Side-chain substitutions in a minibinder against a DUF2787 protein

The site on this DUF2787 domain-containing protein from Enterobacterales mixes aromatic and aliphatic side chains with charged groups and exposed loop backbone. A binder has to cover the nonpolar surface while compensating the polar groups that it takes out of water. None of the binders described here has been made or assayed, and all structures and outcomes are computed.

Target sequence: MSSPVILQGGYVLPLSRSFTQLLLDILAQKPPHRHPITGLTINFRDPEYSPEKGGWHPVEIRLIPAGEDWQLDYVTDFHYAGHPWPELEKDVDVSWTQQYTWLSRCGDISHVDAREFWSLWESNFMAYHDMGVFTVRTLWES

Starting sequence of the 83-residue minibinder: RRRSDDDDEDDEATMAKIAEIMREAAEMVRGDEESLRKAEKSVSKQTPTMPISFRQLIAIQRFLQLLIENGGDVDVEEVVNAR

Co-folded model of the target and the binder:
Amino acid sequence: MSSPVILQGGYVLPLSRSFTQLLLDILAQKPPHRHPITGLTINFRDPEYSPEKGGWHPVEIRLIPAGEDWQLDYVTDFHYAGHPWPELEKDVDVSWTQQYTWLSRCGDISHVDAREFWSLWESNFMAYHDMGVFTVRTLWES
Amino acid sequence: RRRSDDDDEDDEATMAKIAEIMREAAEMVRGDEESLRKAEKSVSKQTPTMPISFRQLIAIQRFLQLLIENGGDVDVEEVVNAR
Repeated sequence: MSSPVILQGGYVLPLSRSFTQLLLDILAQKPPHRHPITGLTINFRDPEYSPEKGGWHPVEIRLIPAGEDWQLDYVTDFHYAGHPWPELEKDVDVSWTQQYTWLSRCGDISHVDAREFWSLWESNFMAYHDMGVFTVRTLWES
Repeated sequence: RRRSDDDDEDDEATMAKIAEIMREAAEMVRGDEESLRKAEKSVSKQTPTMPISFRQLIAIQRFLQLLIENGGDVDVEEVVNAR
């Protein structure tokens, strides 16, 4: 039937059709029979990403059910940072539900700046995904 | 005191360093996916993890987008001087 809608609430960023379709395709896969579902977390990971090799930063996306639709909760990516023992730390943290965008290199940014940043970040993320760099894992929460 | 002038001086020096990193990365791209990965790794590894200005971060993101779209044929001066 009709696809659910990806909702942003009051914190709107310019989502592309390809990004939205990716989320909808994942939501359509093997939905669990268990009830109630309280969320979906999606992890995109380059299995070869390390401080020595570099690679593609891991990305986590969370969605929350909203009736027949899904509310975008957050998108976070991570990078290895720190000396002398690099650890995975948040690099980009976009929260629709908490209405902020935080960048490790710049701090909190305005909603206007977040719209500009998101356009570029999402385009690059989608390009990397289309190249096949990520292993994708899902966690249906209950 | 609310001044951004010393930030502007640091921003210009940091942007020039970022532009050098971009030029090196663009030279790595040879029209295949592996060279693109190496170029993006080079940018990620050489750009600082410490705070940078929003403009500098946008320039990096635009460079990476253009690198994917155009291969190594990216006008770095246009990227860093945009806006």

Each candidate carries one substitution in the template, which is the best binder so far and initially the starting design.

The binder with p.Ser53Val is expected to bind far less avidly than the template. Ser53, in the loop before binder helix 3, only grazes target Cys106, and the valine variant cannot be placed reliably on the target. So slight a contact does not explain the loss.

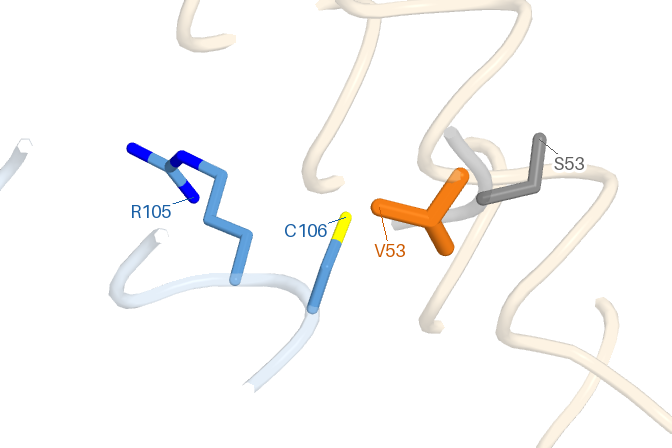
The p.Ser53Val site, with the old side chain gray, the new one orange, and target Arg105 and Cys106 blue. In every panel, a dashed line is a polar contact in that particular model; the text follows the consensus of the predictions, so the two can differ.

The substitution p.Ile58Lys greatly weakens predicted binding. Ile58, on binder helix 3, rests against target Glu116, Phe117 and Leu120, whereas lysine yields no dependable complex. Burying a charge beside the phenylalanine and leucine probably costs more than pairing with the glutamate could repay.

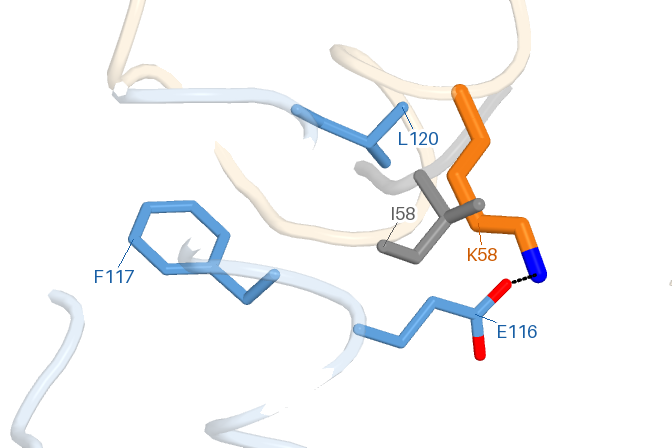
The p.Ile58Lys site with target Glu116, Phe117 and Leu120.

Calculations indicate that p.Phe54Asp disfavors complex formation. Phe54, early in binder helix 3, covers target Leu103, Ile109, Asp113 and Phe117. Aspartate keeps only the packing against Ile109 and brings a negative charge close to Asp113, while binder Ile58 loses target Leu120. Both reduced nonpolar burial and repulsion are likely to contribute.

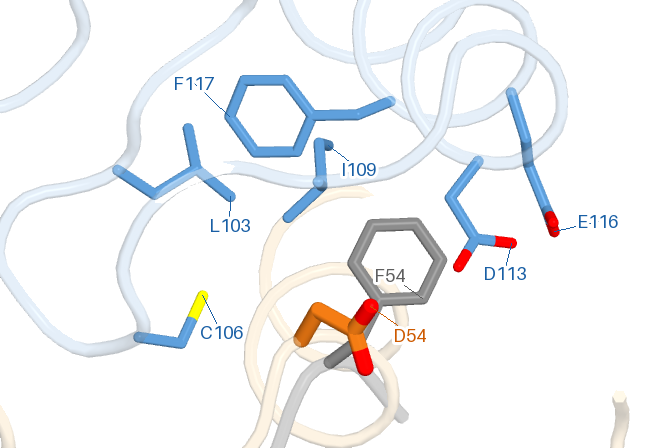
The p.Phe54Asp site with target Leu103, Ile109, Asp113 and Phe117.

With p.Gln65Met, the binder is predicted to bind about as avidly as the template. Methionine at this helix 3 position gives up the hydrogen bond to target Ser123 but keeps the backbone bond to target Asn124. The Ser123 bond therefore appears dispensable here.

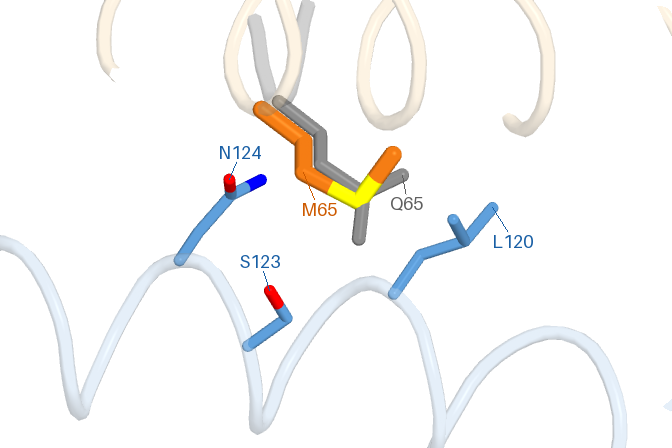
The p.Gln65Met site with target Leu120, Ser123 and Asn124.

The substitution p.Leu57Ser sharply weakens modelled binding. Leu57 of binder helix 3 fits against target Leu103, Cys106 and Phe117, and with serine no reliable binding mode emerges. A small hydroxyl side chain presumably leaves this nonpolar patch unfilled.

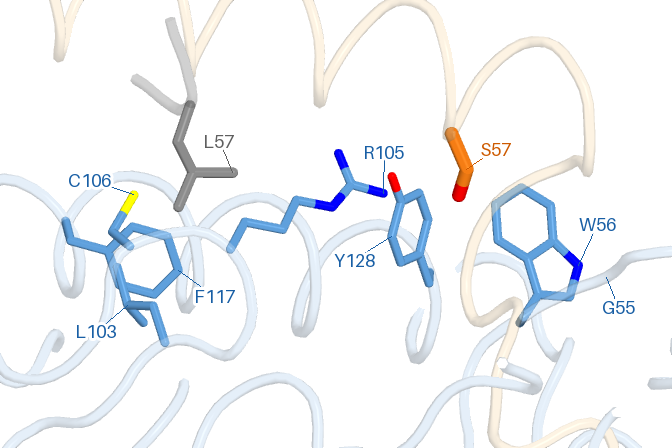
The p.Leu57Ser site with target Leu103, Cys106 and Phe117.

By calculation, p.Ile68Val strongly favors complex formation. Ile68 of binder helix 3 lies against target Ala127 and Tyr128, which valine only brushes, and binder Gln61 loses its side-chain hydrogen bond to target Asn124. These lighter contacts do not explain the gain, although the smaller side chain may let the helix settle with less crowding. This candidate becomes the template.

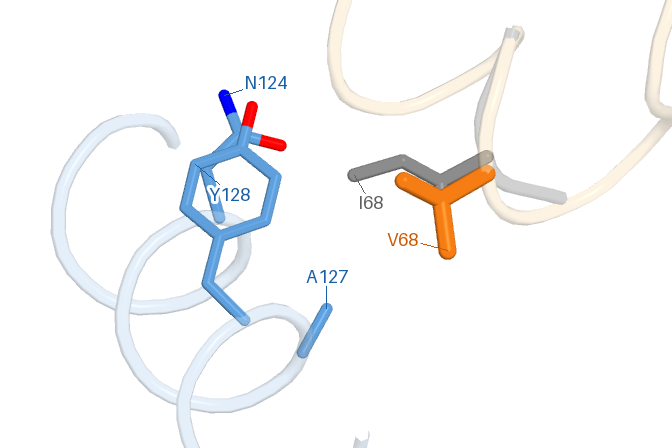
The p.Ile68Val site with target Asn124, Ala127 and Tyr128.

The binder with p.Glu33Phe is expected to bind less avidly than the new template. Glu33, on binder helix 2, just reaches target Met131, while phenylalanine lies against both Met131 and Val133. Elsewhere, binder Lys41 gains a hydrogen bond to the target Glu52 backbone, and binder Val68 settles against target Tyr128. However, binder Glu40 and Lys41 lose target Trp56, and binder Arg62 loses target Leu120, which may outweigh the gains.

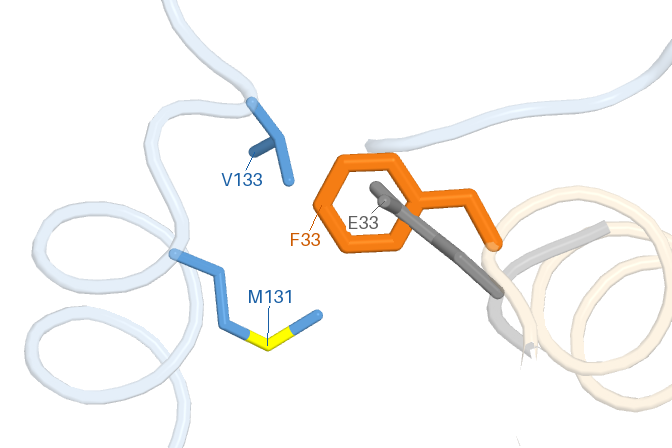
The p.Glu33Phe site with target Met131 and Val133.

The substitution p.Gln65Thr greatly weakens predicted binding. Threonine trades the hydrogen bond to target Ser123 for one to Asn124 and keeps the backbone bond, while binder Lys41 loses target Trp56. Methionine shed the Ser123 bond without penalty in the earlier template, so the cause may instead be threonine's short, β-branched shape, which suits a helix poorly.

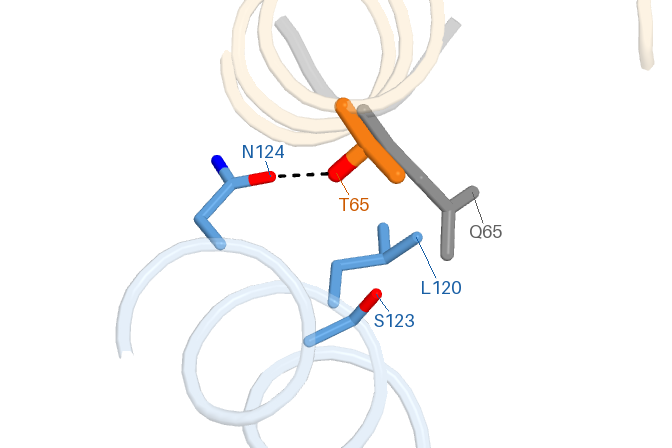
The p.Gln65Thr site with target Leu120, Ser123 and Asn124.

Calculations indicate that p.Lys45Tyr disfavors the complex. Lys45 of binder helix 2 skims target Pro51 and Glu52, whereas tyrosine lies against that proline and hydrogen-bonds to its backbone. Binder Glu33 and Leu36 gain contact with target Trp56, and binder Arg37 bonds to the target Gly54 backbone. Against these gains, binder Lys41 loses Trp56, a possible but unproven reason for the decline.

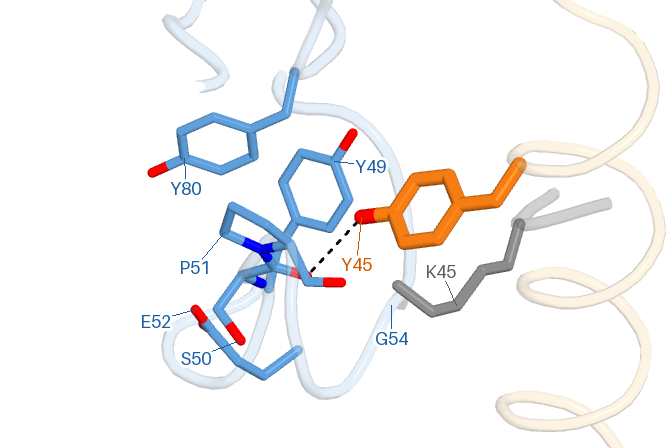
The p.Lys45Tyr site with target Pro51, Glu52 and Gly54.

With p.Lys41Leu, the binder is predicted to bind far less avidly than the template. Lys41 extends from binder helix 2 along target Gly54, Gly55 and Trp56. Leucine retains the glycines but not the tryptophan, suggesting that a long, flexible chain is needed to reach it.

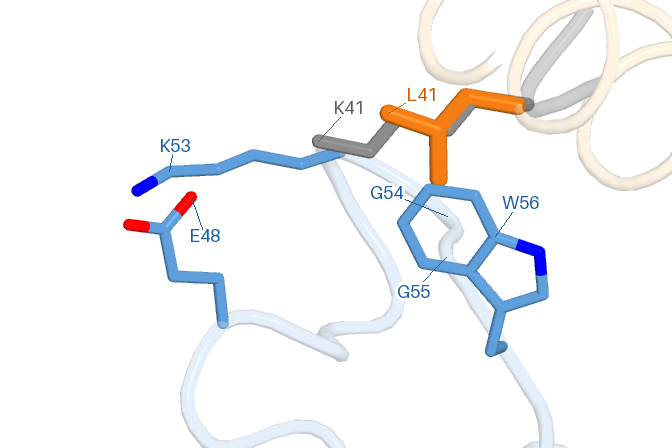
The p.Lys41Leu site with target Gly54, Gly55 and Trp56.

The substitution p.Leu57Asp severely weakens computed binding. Leucine's fit against target Leu103, Cys106 and Phe117 gives way to a complex that cannot be modelled with confidence. Together with the serine result, this suggests that the position needs nonpolar bulk.

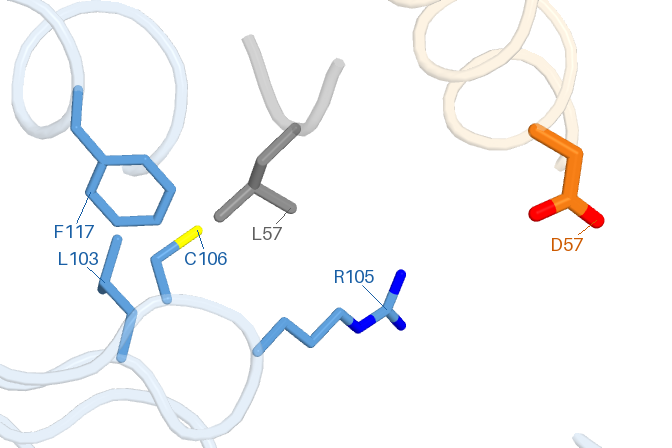
The p.Leu57Asp site with target Leu103, Cys106 and Phe117.

In the calculations, p.Glu40Ile favors complex formation. Glu40 of binder helix 2 contacts target Trp56 and Tyr128 and hydrogen-bonds to the tyrosine. Isoleucine forfeits that bond, keeps both aromatic contacts and adds target Met131, so a hydrocarbon side chain seems the better match for this patch. Binder Arg37 also replaces Leu36 against Met131, and binder Gln61 regains its side-chain bond to target Asn124. This candidate becomes the template.

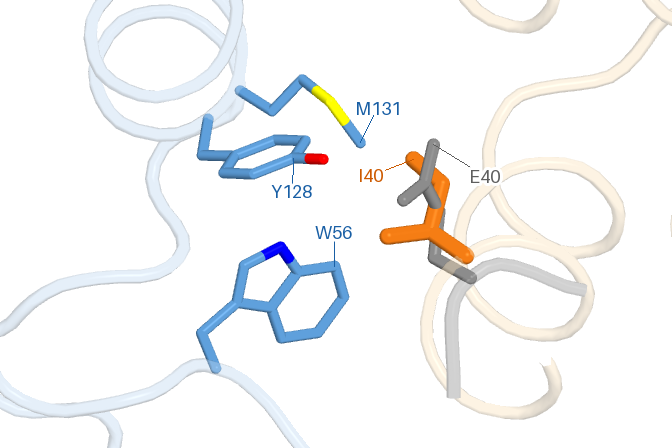
The p.Glu40Ile site with target Trp56, Tyr128 and Met131.

The binder with p.Glu33Lys is expected to bind about as avidly as this template. Glutamate here rests on target Met131, while lysine makes no lasting contact. Neither that contact nor the sign of the charge appears to matter much.

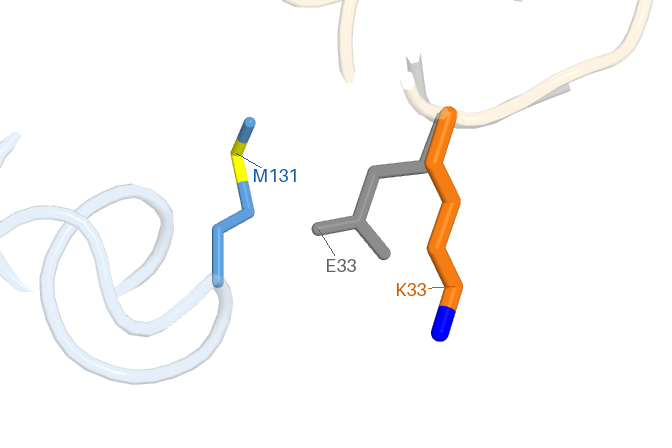
The p.Glu33Lys site with target Met131.

The substitution p.Pro51Glu has essentially no effect on predicted binding. In this binder loop, proline and glutamate alike only graze target Arg105, and the added charge forms no salt bridge. Binder Thr49 loses its contact with target His79 at no evident cost.

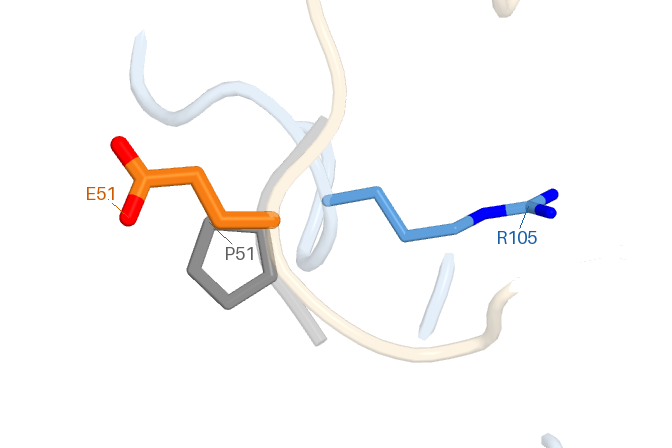
The p.Pro51Glu site with target Arg105.

Calculations indicate that p.Thr49Ala strongly disfavors complex formation. Thr49, in the same binder loop, lies against target His79. With alanine the binder docks differently, and the residue only brushes target Lys53. Because p.Pro51Glu loses the His79 contact without penalty, threonine may matter more for shaping the loop than for that contact.

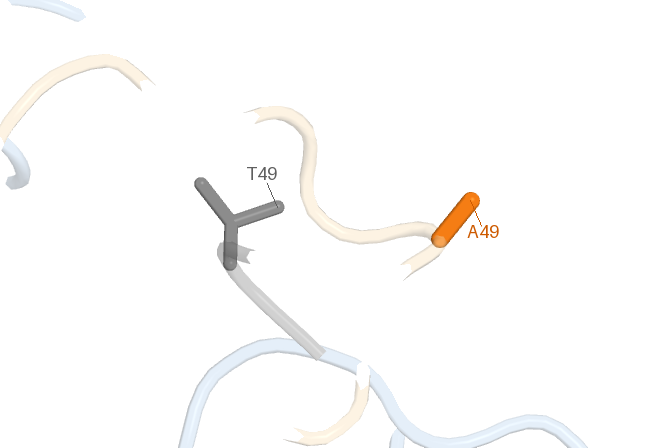
The p.Thr49Ala site, with no target residue near enough to be drawn.

With p.Arg2Trp, the binder is predicted to bind about as avidly as the template. Neither side chain at this position near the binder's N terminus makes persistent contact with the target, so the indole apparently has no surface to cover.

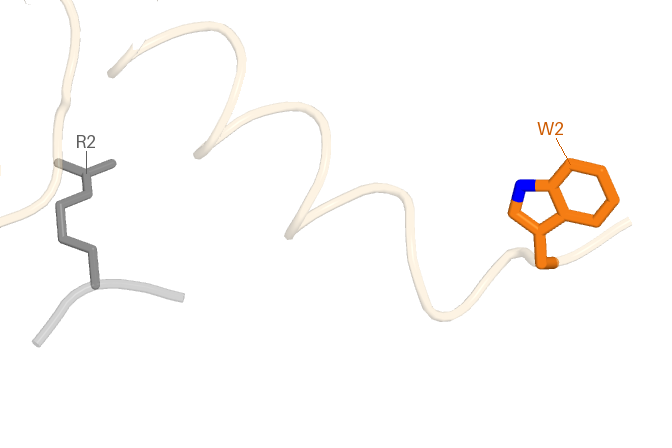
The p.Arg2Trp site, with no target residue near enough to be drawn.

The substitution p.Gln61Met leaves modelled binding essentially unchanged. Methionine on binder helix 3 keeps the contacts with target Phe117 and Leu120 and the backbone bond to Asn124. It adds target Trp121 but loses the side-chain bond to Asn124, while binder Leu57 loses target Leu103. These changes plausibly cancel, and the template is retained.

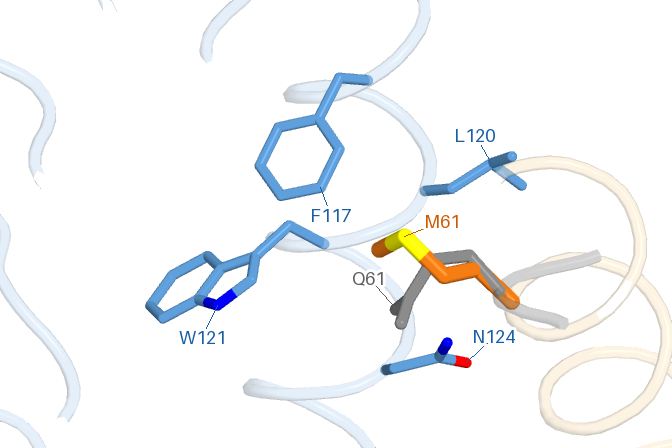
The p.Gln61Met site with target Phe117, Leu120, Trp121 and Asn124.

The best design in the series carries p.Glu40Ile and p.Ile68Val. It is predicted to bind far better than the starting design, and its interface is modelled with confidence.

Final sequence: RRRSDDDDEDDEATMAKIAEIMREAAEMVRGDEESLRKAIKSVSKQTPTMPISFRQLIAIQRFLQLLVENGGDVDVEEVVNAR

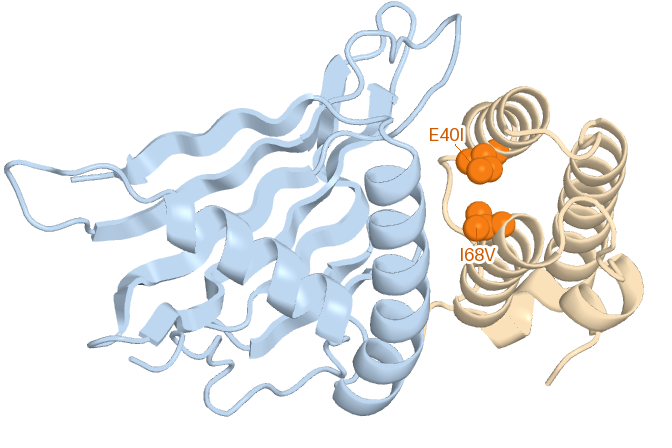
The final complex, with the target pale blue, the binder pale orange, and the side chains that differ from the start as orange spheres.

Against this target, the predictions favor a nonpolar face on binder helix 3, with Phe54, Leu57 and Ile58 covering the surface around target Leu103, Phe117 and Leu120, and with valine rather than isoleucine at position 68 beside target Ala127. On binder helix 2, they favor aliphatic Ile40 against target Trp56, Tyr128 and Met131, and the long chain of Lys41 along Trp56. In the connecting loop, binder Thr49 and Ser53 are best kept, although their contacts do not show why. Binder Gln61 and Gln65 supply hydrogen bonds around target Asn124, yet each tolerates methionine.

The predictions argue against small polar or charged residues in the nonpolar face, threonine at binder position 65, and phenylalanine at 33 or tyrosine at 45, where added local contact accompanies weaker computed binding.